Side-chain changes in a nanobody against a tRNA-binding domain

The starting design is a 116-residue nanobody (VHH), modelled with all three of its binding loops, CDR1, CDR2 and CDR3, resting on a eukaryotic tRNA-binding domain-containing protein. All structures and outcomes here are computed predictions, and none is an experimental measurement.

Target sequence: MDIRVGRIVSCEKHPDADALYVEHIDVGEAEGPRTIVSGLVKYVPLEEMQNRAVVIIANLKPRNMRGIKSNGMVLCASNEEHTAVEPLTPPEGAAVGERVWFGEASEQGEPAKPNQVDKKKMFEEVQPLLRTDGARVAGFNGQQMMTSAGPVTVASLAEARIS

Starting nanobody sequence: QVQLQESGGGLVQPGGSLRLSCAASGDVFSILEIGWYRQSPGKQRELVATITKDGTTRHVYSVKGRFTISRENAKNAWYLQMNSLKPEDTGVYYCHALSLMLEESWGQGTQVTVSS

Structure prediction before any mutation:
Amino acid sequence: MDIRVGRIVSCEKHPDADALYVEHIDVGEAEGPRTIVSGLVKYVPLEEMQNRAVVIIANLKPRNMRGIKSNGMVLCASNEEHTAVEPLTPPEGAAVGERVWFGEASEQGEPAKPNQVDKKKMFEEVQPLLRTDGARVAGFNGQQMMTSAGPVTVASLAEARIS
Amino acid sequence: QVQLQESGGGLVQPGGSLRLSCAASGDVFSILEIGWYRQSPGKQRELVATITKDGTTRHVYSVKGRFTISRENAKNAWYLQMNSLKPEDTGVYYCHALSLMLEESWGQGTQVTVSS
């Protein structure tokens, strides 16, 4: 999994889906921001999406969402009833485009190609282990999600699934 | 995963009415938006109407005023009321769910035939 710090440089409602935002997210790539679609309209006001630091999965197979191609996923915590959904928040000072790690600062192997991630269903296998802890820190299998500037957190959802 | 099952299709005369139902099971809380799509023989599947979790609806121009999408929260069920049916409304109607993880789920479809 290729999980990176990003920054939403612009966000607007999807023209053809009332539940979706279309975001252009800087992830440190030379070709410029990615287009990513998210289902956050009911959970995050549009003005709070602008210039927001986020955490994205960068190596998913692109998906067409009502005519707009999404090239990643913004990671969010949610409760079981999905009445609250909160994007993961990198700490201040985390660099746009840096890869996160879990636990110790060991190198991960090369990220799988997007078609390999989808074909092998790698996200579905790891998703049950992606959760916030009692201190609202994002983690994998009990190990904190870390950036060079510290752990990734959420605003309020403790012990919640991340997806 | 969300599973969808449509019902309510059938044969009806022009000008008649049908009510399609879509029942959802599985991770129903993750559903952000439900849509009805239709596919005529030899054509691509096309959107007919959508409804969000909060009840905001959208209908395509060709069915506006004739079709109404609605939701019954207590039953995890969605409906498409189809009035003033025309032969060009004939096709297979599919329920579609868009979920929080950007997963899409489709039902198996229900046949609607409008003819004399």

Residues are numbered sequentially along each chain, not by an antibody scheme. In CDR1, F29 lies against target E81, L32 covers target G39, and E33 pairs with target R66. CDR2 meets the target loop around D18, while CDR3 lays hydrophobic side chains on target L20, M65, H82 and F123. Each trial alters the best nanobody so far, called the reference, and is compared with it.

Trial 1 makes E33I in CDR1, and the design ranks worse. The glutamate forms a salt bridge with target R66 and hydrogen bonds to the backbone of target D18 and A19. With isoleucine, the nanobody cannot be placed confidently on the target, probably because a hydrocarbon side chain supplies none of these polar interactions.

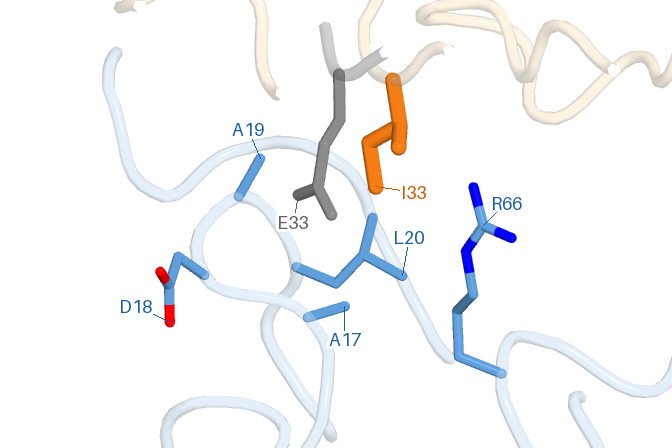
E33I, with the old side chain in gray, the new one in orange, and target residues including D18, A19 and R66 in blue. Here and below, any dashes link polar atoms that lie close in one sampled model; the text follows the consensus of the predictions, so the two can differ.

Trial 2, S30R in CDR1, ranks worse than the reference. The serine only grazes target H82, and the arginine variant has no reliable binding position. A light contact need not mean spare room, and a long, charged side chain may be hard to fit here.

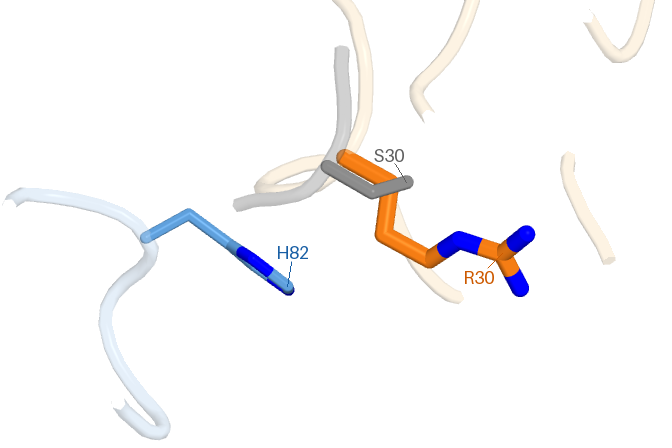
S30R beside target H82.

Trial 3 introduces F29R in CDR1 and ranks about the same. The phenylalanine's packing on target E81 gives way to a hydrogen bond from the backbone of binder R29 to target H82, and binder L102 picks up contact with target S38. The losses and gains appear to balance, and the reference keeps F29.

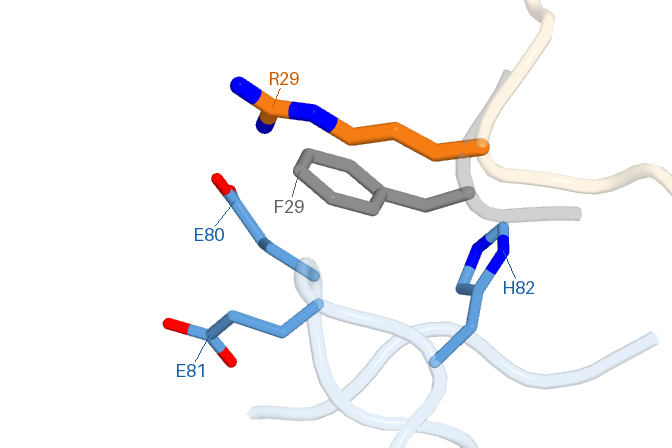
F29R against target E80, E81 and H82.

With R58H in CDR2, trial 4 ranks worse. The arginine reaches along an acidic target loop, hydrogen bonding to the backbone of P15, lying against D16 and forming a salt bridge with D18. Histidine is shorter and mostly uncharged at neutral pH, which may explain why the modelled complex becomes uncertain.

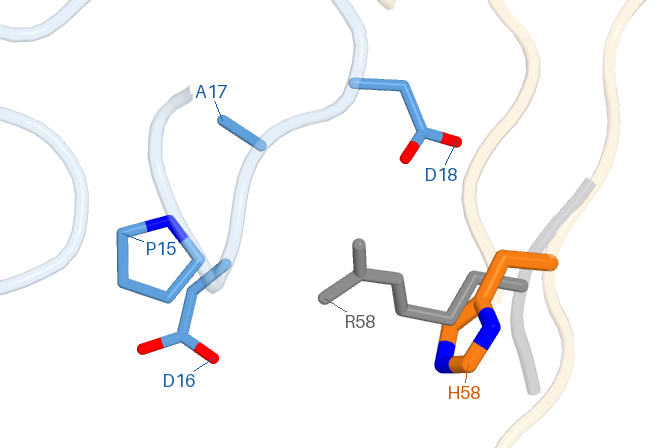
R58H beside the target loop from P15 to D18.

Trial 5 tests T52A in CDR2, which ranks worse. The threonine rests on target D18, and alanine lacks both its hydroxyl and its branching methyl group. No dependable pose emerges, suggesting that even this small side chain helps seat the loop.

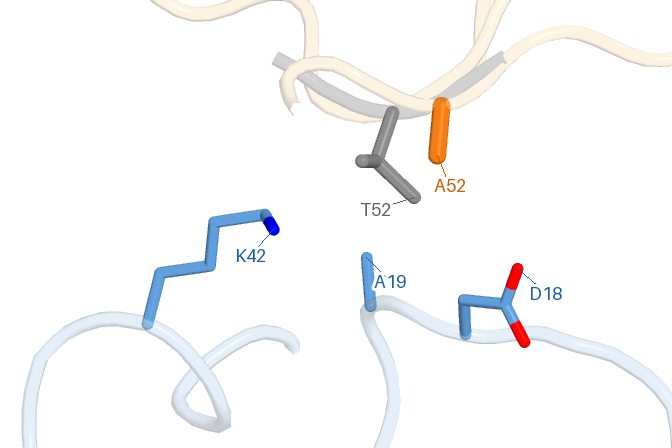
T52A near target D18, A19 and K42.

In trial 6, D27W in CDR1 ranks worse. The aspartate has no consistent contact with the target, yet the tryptophan variant cannot be positioned with confidence. The contacts do not explain this result. The starting design is still the reference.

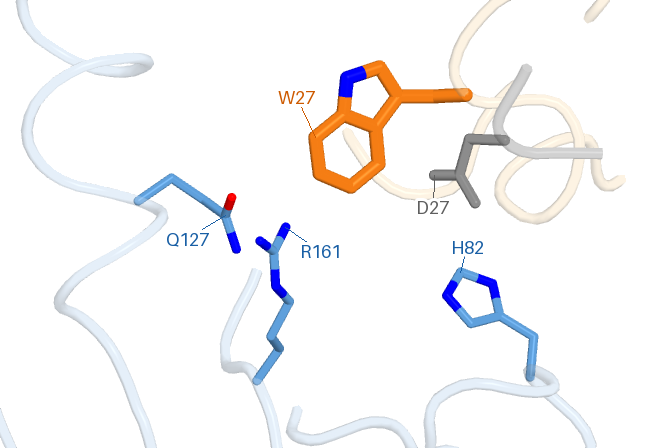
D27W with target H82, Q127 and R161.

Trial 7 combines T56I+M101N+E103R and ranks better. In CDR2, T56 only brushes target D18, whereas the larger isoleucine packs against it. In CDR3, position 101 trades methionine's contact with target F123 for an asparagine that touches target M73 and hydrogen bonds to target S163. Binder E103 sits close to target E124, a pairing of like charges, and arginine turns it into a salt bridge.

Elsewhere, binder F29 gains contact with target H82, while binder E33 loses its hydrogen bonds to the target backbone. Replacing repulsion with attraction is a plausible source of the gain, but the changes arrive together and none can be credited alone. All three enter the reference.

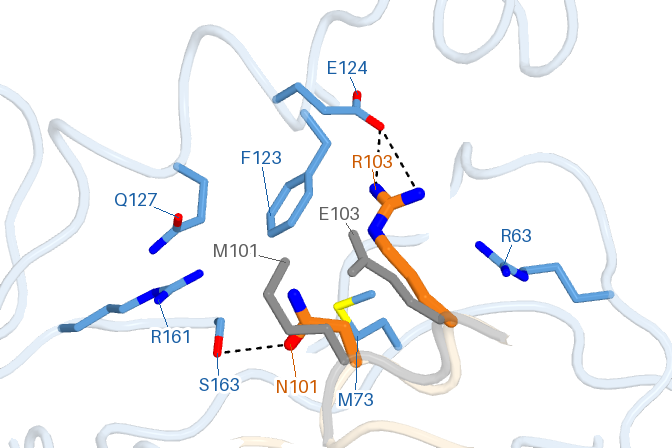
M101N and E103R among target residues including M73, F123, E124 and S163.

Trial 8 makes L32I in CDR1, and the result ranks far better. Leucine rests on target G39, while isoleucine reaches both G39 and A19. The two side chains are the same size, but isoleucine branches closer to the backbone, a shape that seems to suit the surface formed by these small target residues.

Other contacts shift too. Binder L100 gains packing on target Y43, binder E104 forms a salt bridge with target R63, and the nanobody's framework residue Y37 loses its hydrogen bond to target R66. One relocated methyl group may thus reseat the wider interface. I32 is carried forward.

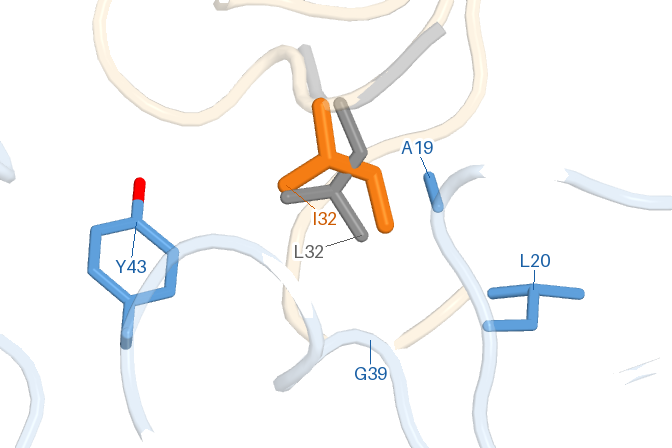
L32I beside target A19, L20, G39 and Y43.

Trial 9, L102M in CDR3, ranks far worse. Leucine lies against target V37 and M65, and its backbone hydrogen bonds to target R63. Methionine keeps M65 but shifts to target L20 and S38, giving up V37 and the hydrogen bond. Binder Y37 regains its bond to target R66, but the salt bridge from binder E104 to target R63 disappears, and binder K53 comes near the like charge of target K42. The longer, more flexible side chain probably disturbs how CDR3 sits along R63.

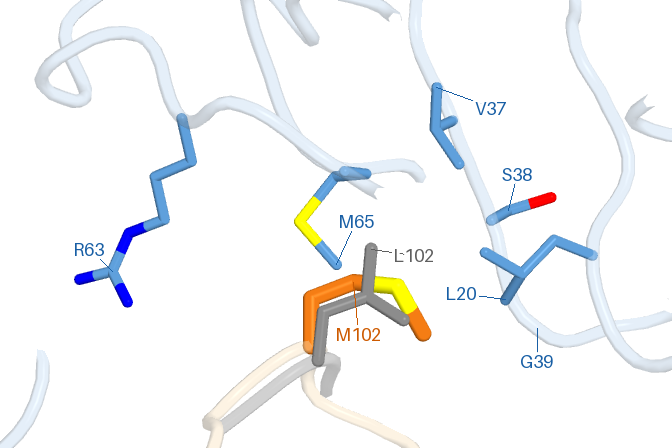
L102M among target L20, V37, S38, R63 and M65.

Trial 10 applies F29L+I32L+T52K and ranks far worse. The changes remove the aromatic ring from target E81 and H82, undo the isoleucine on target A19 and G39, and put a long lysine where threonine fits against target D18 and A19. The resulting pose is too uncertain to read. Trial 8 makes the return to leucine a likely contributor, though the other changes may add to the loss.

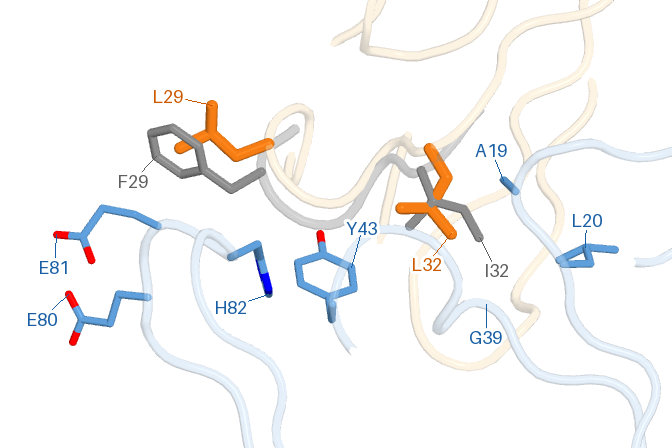
I32L and F29L with target residues including A19, G39, E81 and H82.

For trial 11, I32L+K53R+R58S, the design ranks far worse. In the reference, CDR2 residue K53 lies along target K42 and hydrogen bonds to target Y43 and the backbone of target H82. Arginine keeps the charge but has a broader tip with different bonding geometry. Serine at 58 cannot form the salt bridge to target D18, and position 32 again reverts to leucine. With no trustworthy pose, the loss cannot be divided among them.

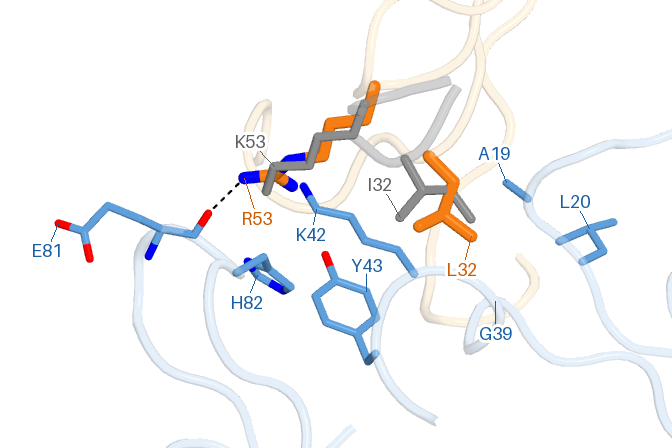
K53R and I32L near target A19, G39, K42, Y43 and H82.

Trial 12 brings in T50R+T52P+L100K, which ranks far worse. In CDR2, T50 skims target R66, so arginine there could set two positive charges side by side, while proline at 52 constrains the backbone beside target D18 and A19. In CDR3, L100 nestles against target Y43, H82 and V85, a largely nonpolar setting where lysine's charge may be costly to bury. Any of these could explain why no clear binding position is found.

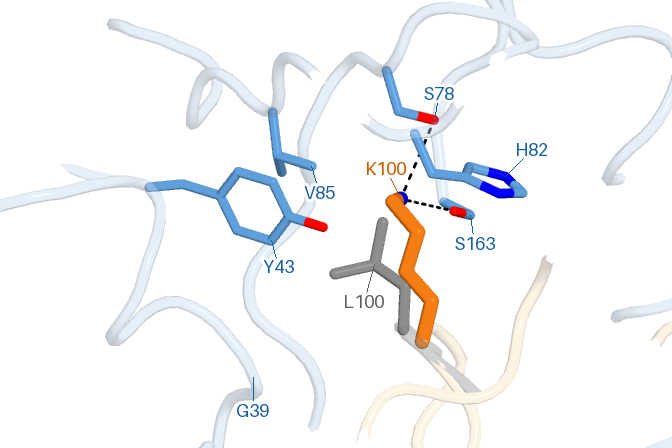
L100K among target residues including Y43, H82 and V85.

In trial 13, F29H+S30T+L102V ranks far worse. Binder F29 and S30 both lean on target H82, and the changes make the first more polar and the second bulkier. Valine at 102 is shorter than leucine and may fail to span target V37 and M65. The complex is not confidently modelled, so these remain possibilities, and the reference from trial 8 stands.

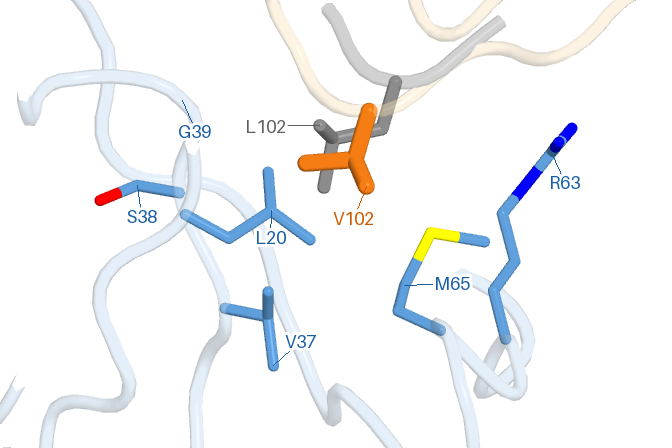
L102V beside target V37, S38, R63 and M65.

Trial 14 makes D54G in CDR2 and ranks better. Aspartate and glycine both make only glancing contact with target K42, so the contacts offer no explanation. Glycine allows backbone angles that other residues disfavor and may let the loop settle more easily. G54 joins the reference.

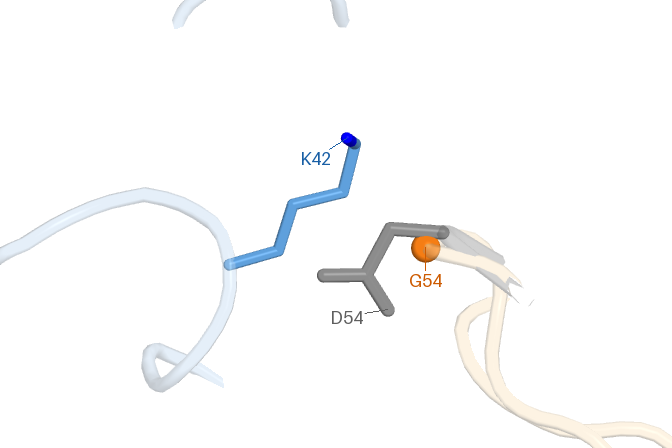
D54G beside target K42.

With T52N in CDR2, trial 15 ranks worse. Asparagine keeps threonine's packing on target D18 and A19 and adds a hydrogen bond to the D18 backbone, so the contacts alone do not account for the drop. The new bond may not repay the cost of stripping water from an amide. Together with the alanine result, this suggests a preference for threonine's compact, branched shape.

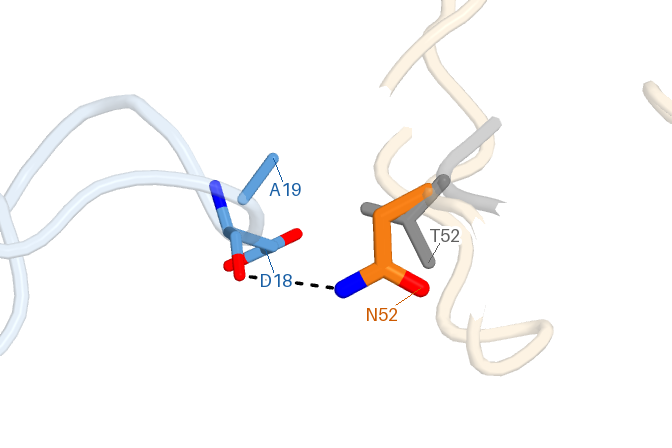
T52N against target D18 and A19.

Trial 16, F29S+K53Y+R58S, ranks far worse. Serine at 29 still touches target E81 and hydrogen bonds to target H82 and the backbone of target E80. Tyrosine at 53 stays on target K42 but lacks lysine's hydrogen bonds to target Y43 and H82, and serine at 58 lets go of target P15, D16 and D18. Framework L47 of the nanobody gains contact with target R66. The CDR2 losses probably outweigh these gains, in keeping with the cost of replacing R58 alone in trial 4.

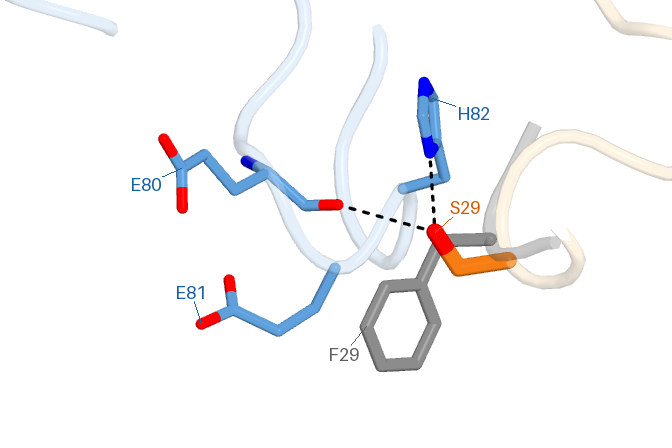
F29S against target E80, E81 and H82.

Trial 17 tests L102I in CDR3, and the design ranks worse. Isoleucine retains the packing on target S38 and M65 and the backbone hydrogen bond to target R63, but loses target V37. Binder Y37, L98 and N101 gain contacts with target R66, M65 and M73 respectively, apparently without making up for it. Methionine also loses V37, so leucine's reach toward that residue may be what sets it apart.

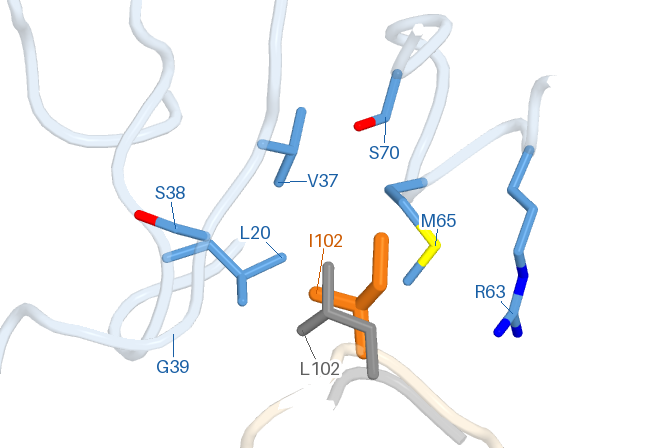
L102I among target V37, S38, R63 and M65.

The best design overall is the reference from trial 14. It carries L32I+D54G+T56I+M101N+E103R and ranks far better than the starting design, with a confidently predicted interface.

Final nanobody sequence: QVQLQESGGGLVQPGGSLRLSCAASGDVFSIIEIGWYRQSPGKQRELVATITKGGITRHVYSVKGRFTISRENAKNAWYLQMNSLKPEDTGVYYCHALSLNLRESWGQGTQVTVSS

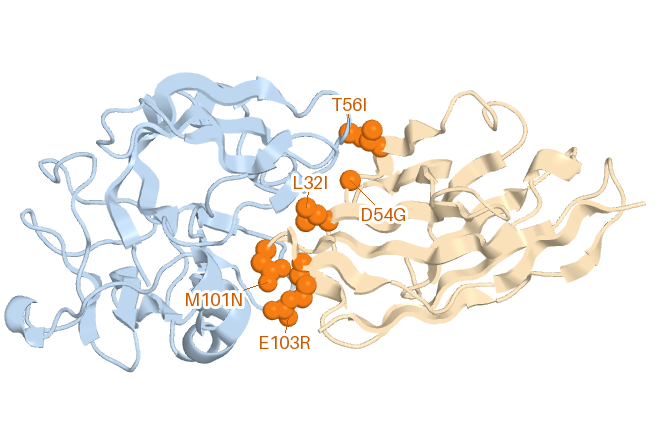
The whole final complex, with the target in pale blue, the nanobody in pale orange and the side chains that differ from the start as orange spheres.

Against this target, the predictions favor hydrophobic side chains of specific shape at the center of the interface. They favor isoleucine at binder position 32, over target A19 and G39, and leucine at 102, against target V37, S38 and M65 with its backbone bonded to target R63. Alongside these, binder L98 covers target L20, and binder L100 sits on target Y43, H82 and V85.

Around that center, the predictions favor complementary charges: binder E33 with target R66, binder R58 with target D18, binder R103 with target E124, and binder E104 with target R63. The preferred CDR2 has threonine at 52 and glycine at 54, and retains K53 with its hydrogen bonds to target Y43 and H82. Binder I56, N101 and R103 are supported only as a group, and position 29 accepts arginine about as well as phenylalanine in the starting design.

The changes to avoid, by these predictions, are a bulky tryptophan at binder position 27 or arginine at 30, loss of the charge at 33 or 58, and replacement of T52, I32 or L102, where even a close chemical relative ranks worse.